Designing a minibinder for a Hoylesella DUF3256 domain-containing protein

The surface our binder covers is built mostly from strands and loops, with aromatic and other nonpolar side chains lying among charged ones. It belongs to a DUF3256 domain-containing protein from Hoylesella, of which our sequence may be a single domain. The binder has 91 residues and meets it through two helices.

Target: MRKIWLSMPDSIIPYLNKNQRLELVDYVDLKVKPEVKNQLRETSVIDTLTTNYVSITLNKASKMQLRLLPTTNEDSILCMVRTFNGPLPESSITFYTPHWQRLESPSIDLQQFAPSLIVRPDTMSQARFDELKGKIEVITVEASLTAENDNLMLRTAVPLLSHQEKESIRLIFLQRKLNWNGITYN

Starting binder: MSRRRRRFEDDELEEDFERLFKQFKRYFKAYKNKDDLEELEEVFKTFAEAFKAIFGGDEEMLELFKEEVEDFIIEEFGDDELAERLMKYLR

Predicted complex (target, then binder):
Amino acid sequence: MRKIWLSMPDSIIPYLNKNQRLELVDYVDLKVKPEVKNQLRETSVIDTLTTNYVSITLNKASKMQLRLLPTTNEDSILCMVRTFNGPLPESSITFYTPHWQRLESPSIDLQQFAPSLIVRPDTMSQARFDELKGKIEVITVEASLTAENDNLMLRTAVPLLSHQEKESIRLIFLQRKLNWNGITYN
Amino acid sequence: MSRRRRRFEDDELEEDFERLFKQFKRYFKAYKNKDDLEELEEVFKTFAEAFKAIFGGDEEMLELFKEEVEDFIIEEFGDDELAERLMKYLR
């Protein structure tokens, strides 16, 4: 992962240049908090760096995760998940070669999973479920990679509601795990 | 989509702008008919904070966002005073 991180084109994170990316990795190696002031005067922090994975908080409103995934023909593919925190977190997923060539395949539209993230619990009436679901004005999909495995975790977030309504709406949310099969997530 | 913003057509920063602005429009349209103006302002404040965190160091991007937001609020709500009030959070 370090080599891939340092070879990243500046167009991927235009406000975090190669010198700053090198500084962040140096801080990880020195076991100092790996943070820098980026070119837009926000703090960027490496949260985790392993052999196959990196997670970075880019600023107060966005993060990026990279993971190397094994393919069926013994090479690797680079998976990038970007997440923005407006009122709700929302993610995109893109794939590259380990040399930062953008891949057209796999192609995953995370929003297509949104209906599967809202499910009526067995203990809840259909009327109550319909009431709670009706309070969700916008459905967003947040995706997360992890350092521990090749899985992709999907979830949605509670809209801007009262505290009690937030707790009720969480009852109808389902986190979903997608497995990497060597070709795509399913 | 990005043809109106030619400066950013091939840049991840432009994709970030489009995604944030698209989310903003979805929220404001969804809350257009709600009786809770305080909730609408809180939504806007959150978007303003996110925009400043991503683009606040770029004066051209900041001005573009302000123009796009103002135009959207006037068009969608027909309310110049609401637009002016909300623009205070982008300062």

Every structure and binding change here is a computational prediction, not an observation. Each variant is built on, and compared with, the best design so far, which we call the reference. Mutations are always in the binder, and the residues they contact are the target's.

We begin with E15→K, in the first helix, where the glutamate only grazes the target's R102. Is this variant likely to gain or lose affinity?

Prediction: Likely neither; affinity probably holds. The lysine puts a positive charge near R102, but this peripheral contact seems too loose for repulsion to matter. We keep the reference.

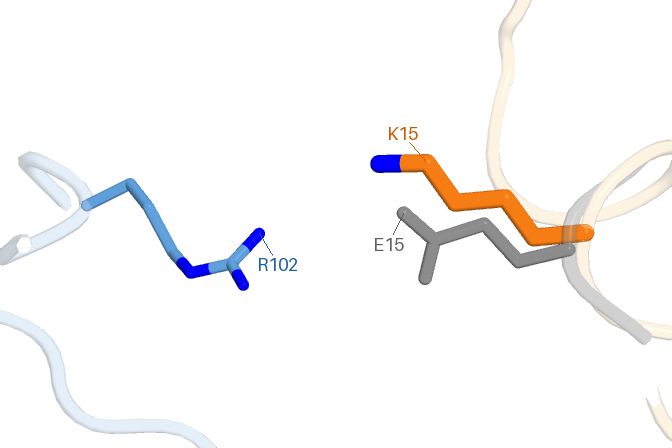
E15→K beside target R102, with the old side chain gray, the new one orange and target residues blue. Here and below, any dashes link polar atoms that lie close in one sampled model; only those that persist from model to model count as bonds in the text.

Next door, D16 forms a salt bridge with the target's R82 and rests against F84. Is D16→W an improvement over the reference?

Prediction: No, it's a step backward. Tryptophan lies against both residues but cannot pair with the arginine's charge, and binder Y31 loses touch with E137. The extra bulk probably cannot repay the lost salt bridge, so D16 stays.

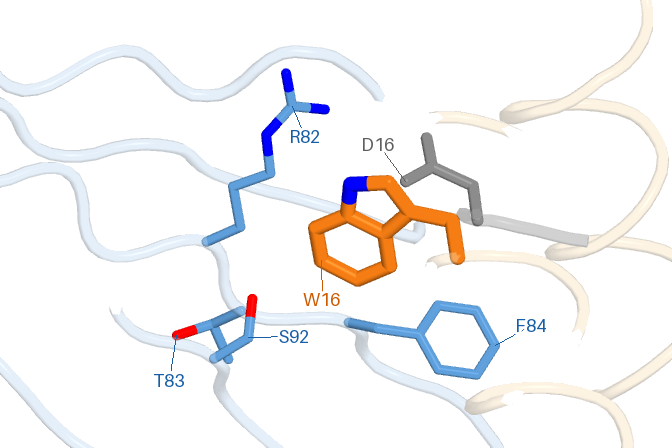
D16→W with target R82, T83, F84 and S92.

R19, in the first helix, lies against target F84 and S92, while E39, in the second, brushes L160 and L161. How does R19→Y/E39→L change binding?

Prediction: It leaves binding as is. Y19 touches F84 alone, and L39 settles on L160. Binder R26, Y27 and Y31 gain hydrogen bonds, while Q23 loses its own to the L88 backbone. Gains and losses may cancel, and neither mutation is kept.

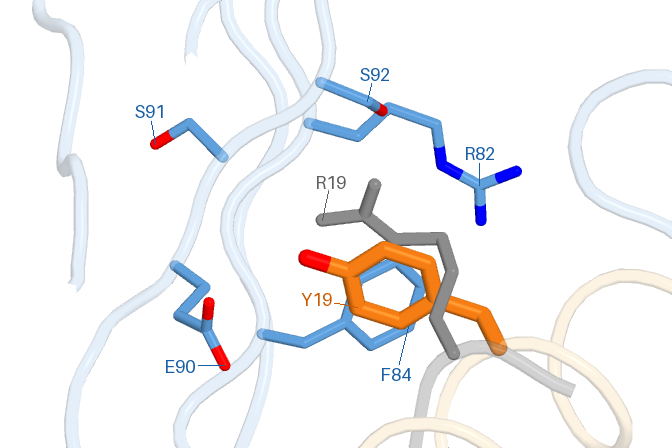
R19→Y with target R82, F84, E90, S91 and S92.

Now take L13→P/R19→K. The leucine sits against target Y15, and the arginine against F84 and S92. Should affinity rise or fall?

Prediction: It is likely to fall. P13 meets P14 instead of Y15, K19 retains only F84, and binder Q23 again loses its hydrogen bond. Proline lacks the amide hydrogen that helices rely on, making it a suspect, but we cannot separate the two mutations. Both are dropped.

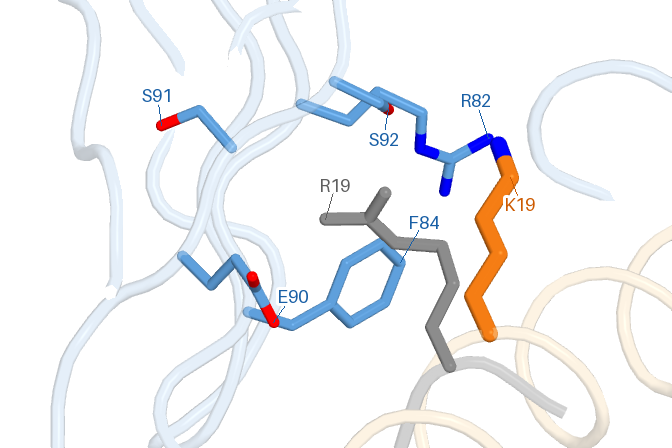
R19→K with target R82, F84, E90, S91 and S92.

Farther along the first helix, Y31 leans on the target's E137. Does Y31→F, which removes the hydroxyl, improve on the reference?

Prediction: No, it's on par. The phenylalanine only skims E137 and L160, suggesting that the tyrosine's contact contributes little. The reference stands.

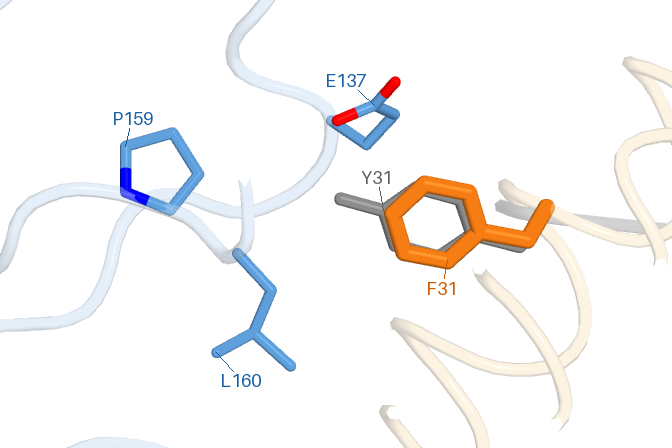
Y31→F with target E137, P159 and L160.

Binder Q23 lies on the target's G86 and P87 and hydrogen-bonds to the backbone of L88. A turn away, Y27 covers P87, L88 and V138. What does Q23→M/Y27→F do to binding?

Prediction: It boosts binding. M23 lies against E90, while F27 keeps the tyrosine's partners and adds T140. Elsewhere, binder E15 forms a salt bridge with R102 and T46 reaches G86, though R26 leaves V138. Less polar side chains plausibly suit this largely nonpolar patch, but neither mutation can claim the credit alone. This variant becomes the reference.

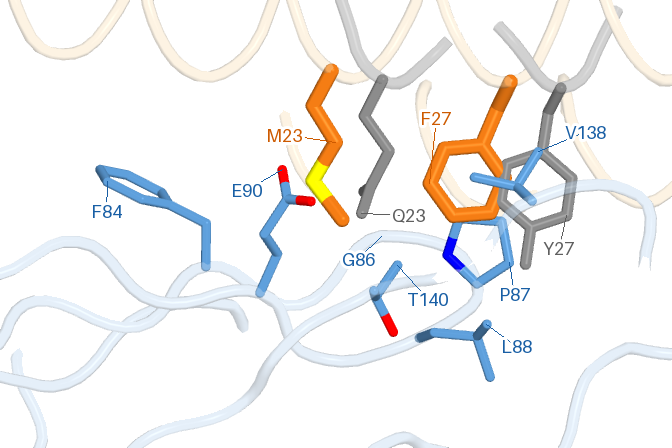
Q23→M/Y27→F with target F84, G86, P87, L88, E90, V138 and T140.

Near the start of the first helix, E12 touches the target's I12. Is E12→L likely to gain or lose affinity?

Prediction: Probably neither. Leucine contacts I12 and R82, and binder A53 gains a backbone hydrogen bond to N59, but binder L13 slips off P14. A nonpolar partner for I12 apparently brings no net benefit, and E12 remains.

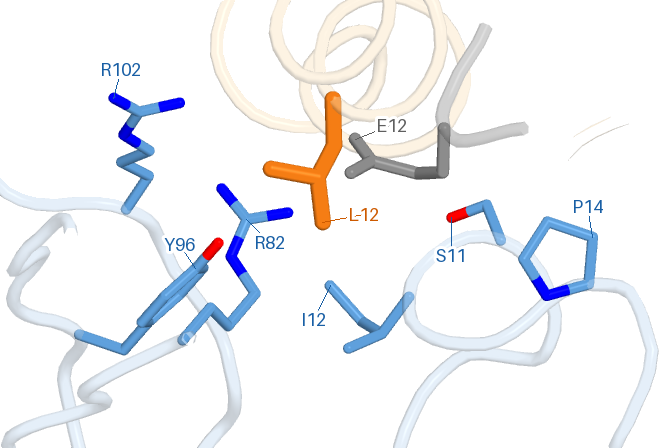
E12→L with target S11, I12, P14, R82, Y96 and R102.

In the current reference, R19 rests on target F84 and hydrogen-bonds to S92. Is R19→F an improvement?

Prediction: Yes, an improvement. The ring spreads over F84, E90, S91 and S92. Binder M23 now reaches F84 too, and the A53 backbone bonds to N59, although I54 leaves A61. Broad nonpolar coverage of these strands probably outweighs the lost hydrogen bond. Tyrosine made no such spread, but it came with another mutation and an earlier reference. We carry F19 forward.

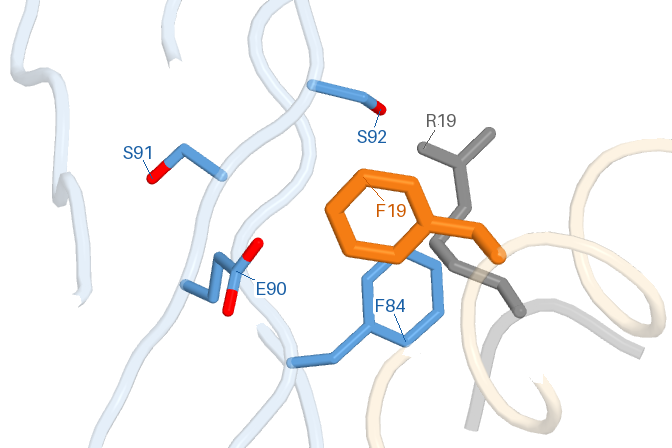
R19→F with target F84, E90, S91 and S92.

In the second helix, E39 now has no lasting target contact, while A53 touches N59 and hydrogen-bonds to it through the backbone. How does E39→A/A53→L affect binding?

Prediction: Binding stays about the same. A39 is also out of contact. L53 keeps the hydrogen bond and reaches E42, K60 and A61, while binder R26 bonds to Q111. The leucine's mostly charged surroundings may offer little reward for nonpolar bulk. Neither mutation is retained.

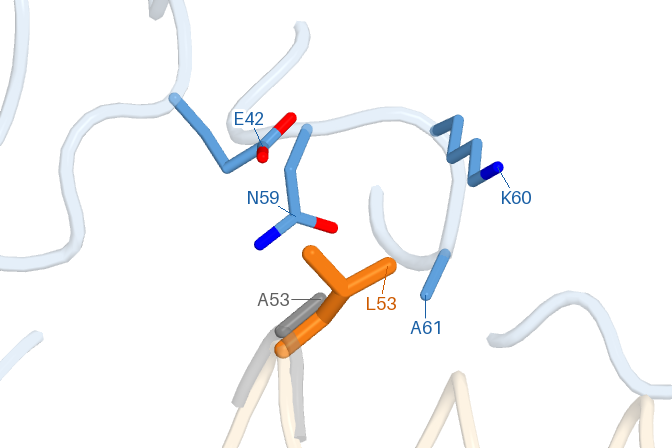
A53→L with target E42, N59, K60 and A61.

Consider E15→I/V43→L. The glutamate now pairs with the target's R102, and the valine, in the second helix, touches P87. Would you expect affinity to be gained or lost?

Prediction: Neither; it probably holds. I15 gives up the salt bridge, and L43 stays on P87. Binder F27 and Y31 pick up P159 and K34 finds L160, while F27 loses L88 and T46 loses P87. The salt bridge may be dispensable, or the new packing may compensate. The reference is unchanged.

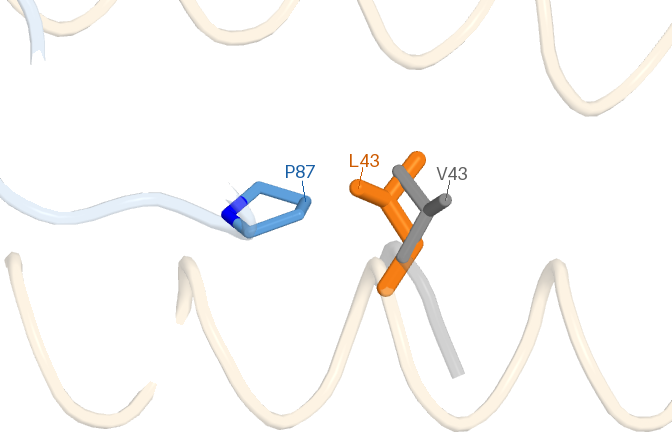
V43→L beside target P87.

Return to A53, with its packing and backbone hydrogen bond to the target's N59. Does A53→K improve on the reference?

Prediction: No, it's a step backward. Lysine lies against K60 and A61, and the bond to N59 disappears. Binder M23, V43 and T46 lose contacts with F84, P87 and G86, respectively, though L13 and I54 gain packing. A positive charge beside K60 may unsettle the helix's placement in a way leucine does not. We keep alanine.

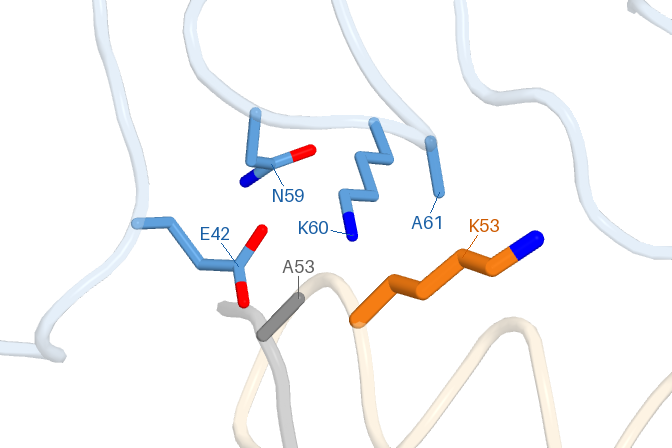
A53→K with target E42, N59, K60 and A61.

Also in the second helix, F47 sits on the target's G86 and P87. What does adding a hydroxyl, with F47→Y, do to binding?

Prediction: It erodes binding. Tyrosine touches the same residues, so its own contacts do not explain the loss. Binder I54 regains A61, but A53 loses its hydrogen bond to N59, perhaps because accommodating the hydroxyl shifts the helix. F47 stays.

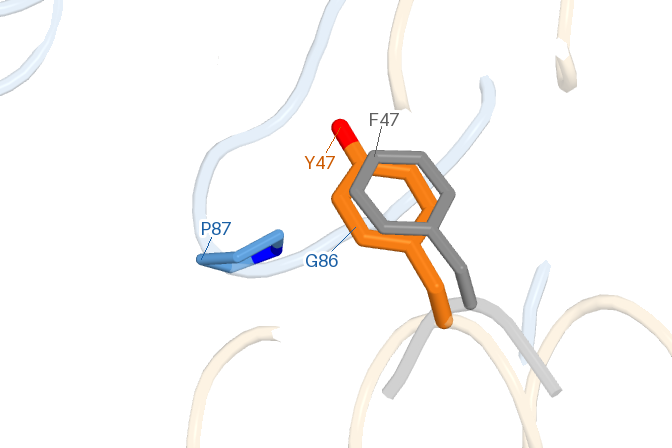
F47→Y with target G86 and P87.

Binder F19 covers the target's F84, E90, S91 and S92. Is F19→Q likely to gain or lose affinity?

Prediction: Likely to lose affinity. Glutamine touches F84 and hydrogen-bonds to S92, much as arginine did, and binder M23 moves from F84 to G86. This supports the inference that broad packing is worth more here than a hydrogen bond. We retain F19.

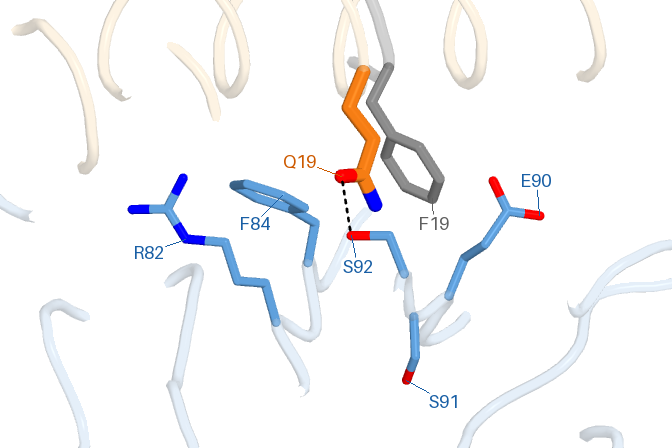
F19→Q with target R82, F84, E90, S91 and S92.

A50, in the second helix, is only just within reach of target A61 and N85. Is A50→I better than the reference?

Prediction: No, it's on par. Isoleucine settles against A61, and binder L20 meets F84, but packing is lost between binder D16 and F84, F47 and G86, and A53 and N59. The larger side chain seems merely to redistribute contact, and it is not adopted.

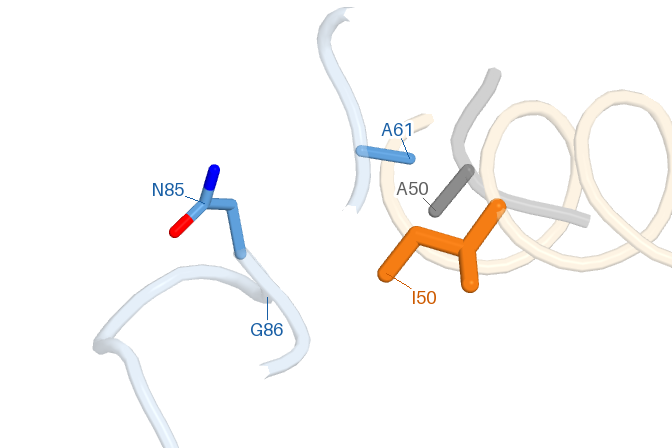
A50→I with target A61, N85 and G86.

D11, at the beginning of the first helix, makes no persistent contact with the target. How does reversing its charge with D11→R change binding?

Prediction: It strengthens binding. The arginine forms a salt bridge with E104 and lies against R102, while binder L20 gains contact with F84. Its length probably lets it reach an acidic partner, with a benefit exceeding the repulsion from R102. This variant is the new reference.

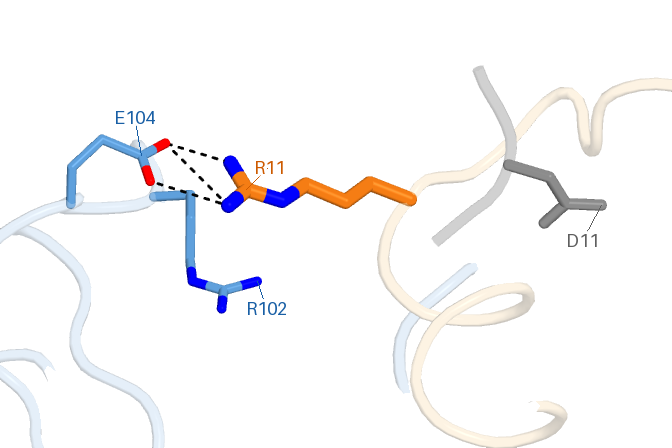
D11→R with target R102 and E104, with the old binder laid onto the new pose.

Now try A53→L/G57→L. The alanine touches and hydrogen-bonds to target N59, and the glycine, in the loop after the second helix, grazes L40. Will affinity go up or down?

Prediction: Likely neither. L53 keeps its hold on N59 and adds E42, K60 and A61, while L57 reaches Y15, Q39 and L40. Binder E49 also forms a salt bridge with K60. The contacts do not explain why so much added packing brings no gain. We stay with the reference.

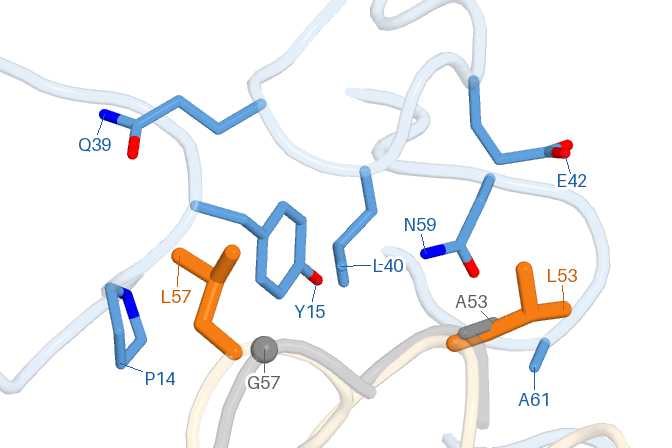
A53→L/G57→L with target P14, Y15, Q39, L40, E42, N59 and A61.

What about A53→L by itself, replacing the alanine that rests on and bonds to target N59? Does it improve on the reference?

Prediction: No, it comes out about level. Leucine again preserves the backbone hydrogen bond and touches E42, N59, K60 and A61, and binder E49 again pairs with K60. This polar edge appears to tolerate leucine without rewarding it, so alanine remains.

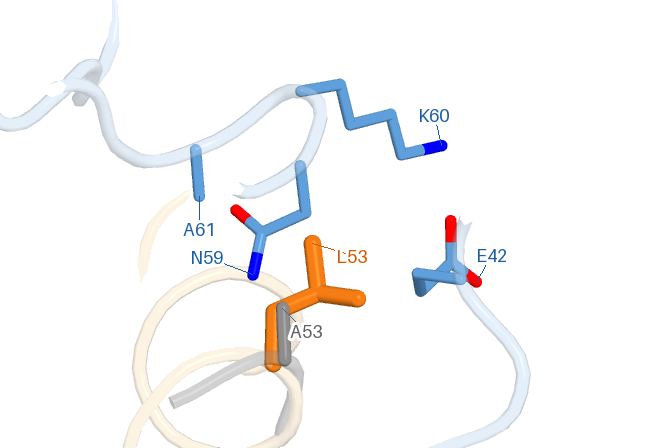
A53→L with target E42, N59, K60 and A61.

The best design overall is D11→R/R19→F/Q23→M/Y27→F. It is predicted to bind far better than the starting design, and its interface is modelled with confidence.

Final binder: MSRRRRRFEDRELEEDFEFLFKMFKRFFKAYKNKDDLEELEEVFKTFAEAFKAIFGGDEEMLELFKEEVEDFIIEEFGDDELAERLMKYLR

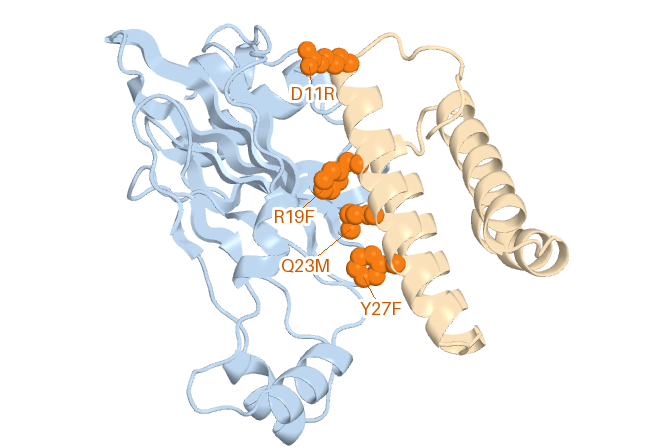
The final complex, with the target pale blue, the binder pale orange and side chains that differ from the start as orange spheres.

So what does this target want? The predictions favor a nonpolar center on the binder: phenylalanine at 19 over target F84 and E90 through S92, methionine at 23 paired with phenylalanine at 27, which covers P87, L88, V138 and T140, and phenylalanine at 47 on G86 and P87. Around that center they favor matched charges, with aspartate at 16 facing R82 and arginine at 11 reaching E104. Binder R26 also pairs with E90, though its importance is untested. At 53, alanine and leucine both preserve the backbone hydrogen bond to N59.

The predictions disfavor tryptophan at 16, glutamine at 19, tyrosine at 47, lysine at 53, and proline at 13 combined with lysine at 19. Added nonpolar bulk at 12, 50, 53 or 57 brings no predicted gain, so a new contact is not by itself a reason to keep a mutation.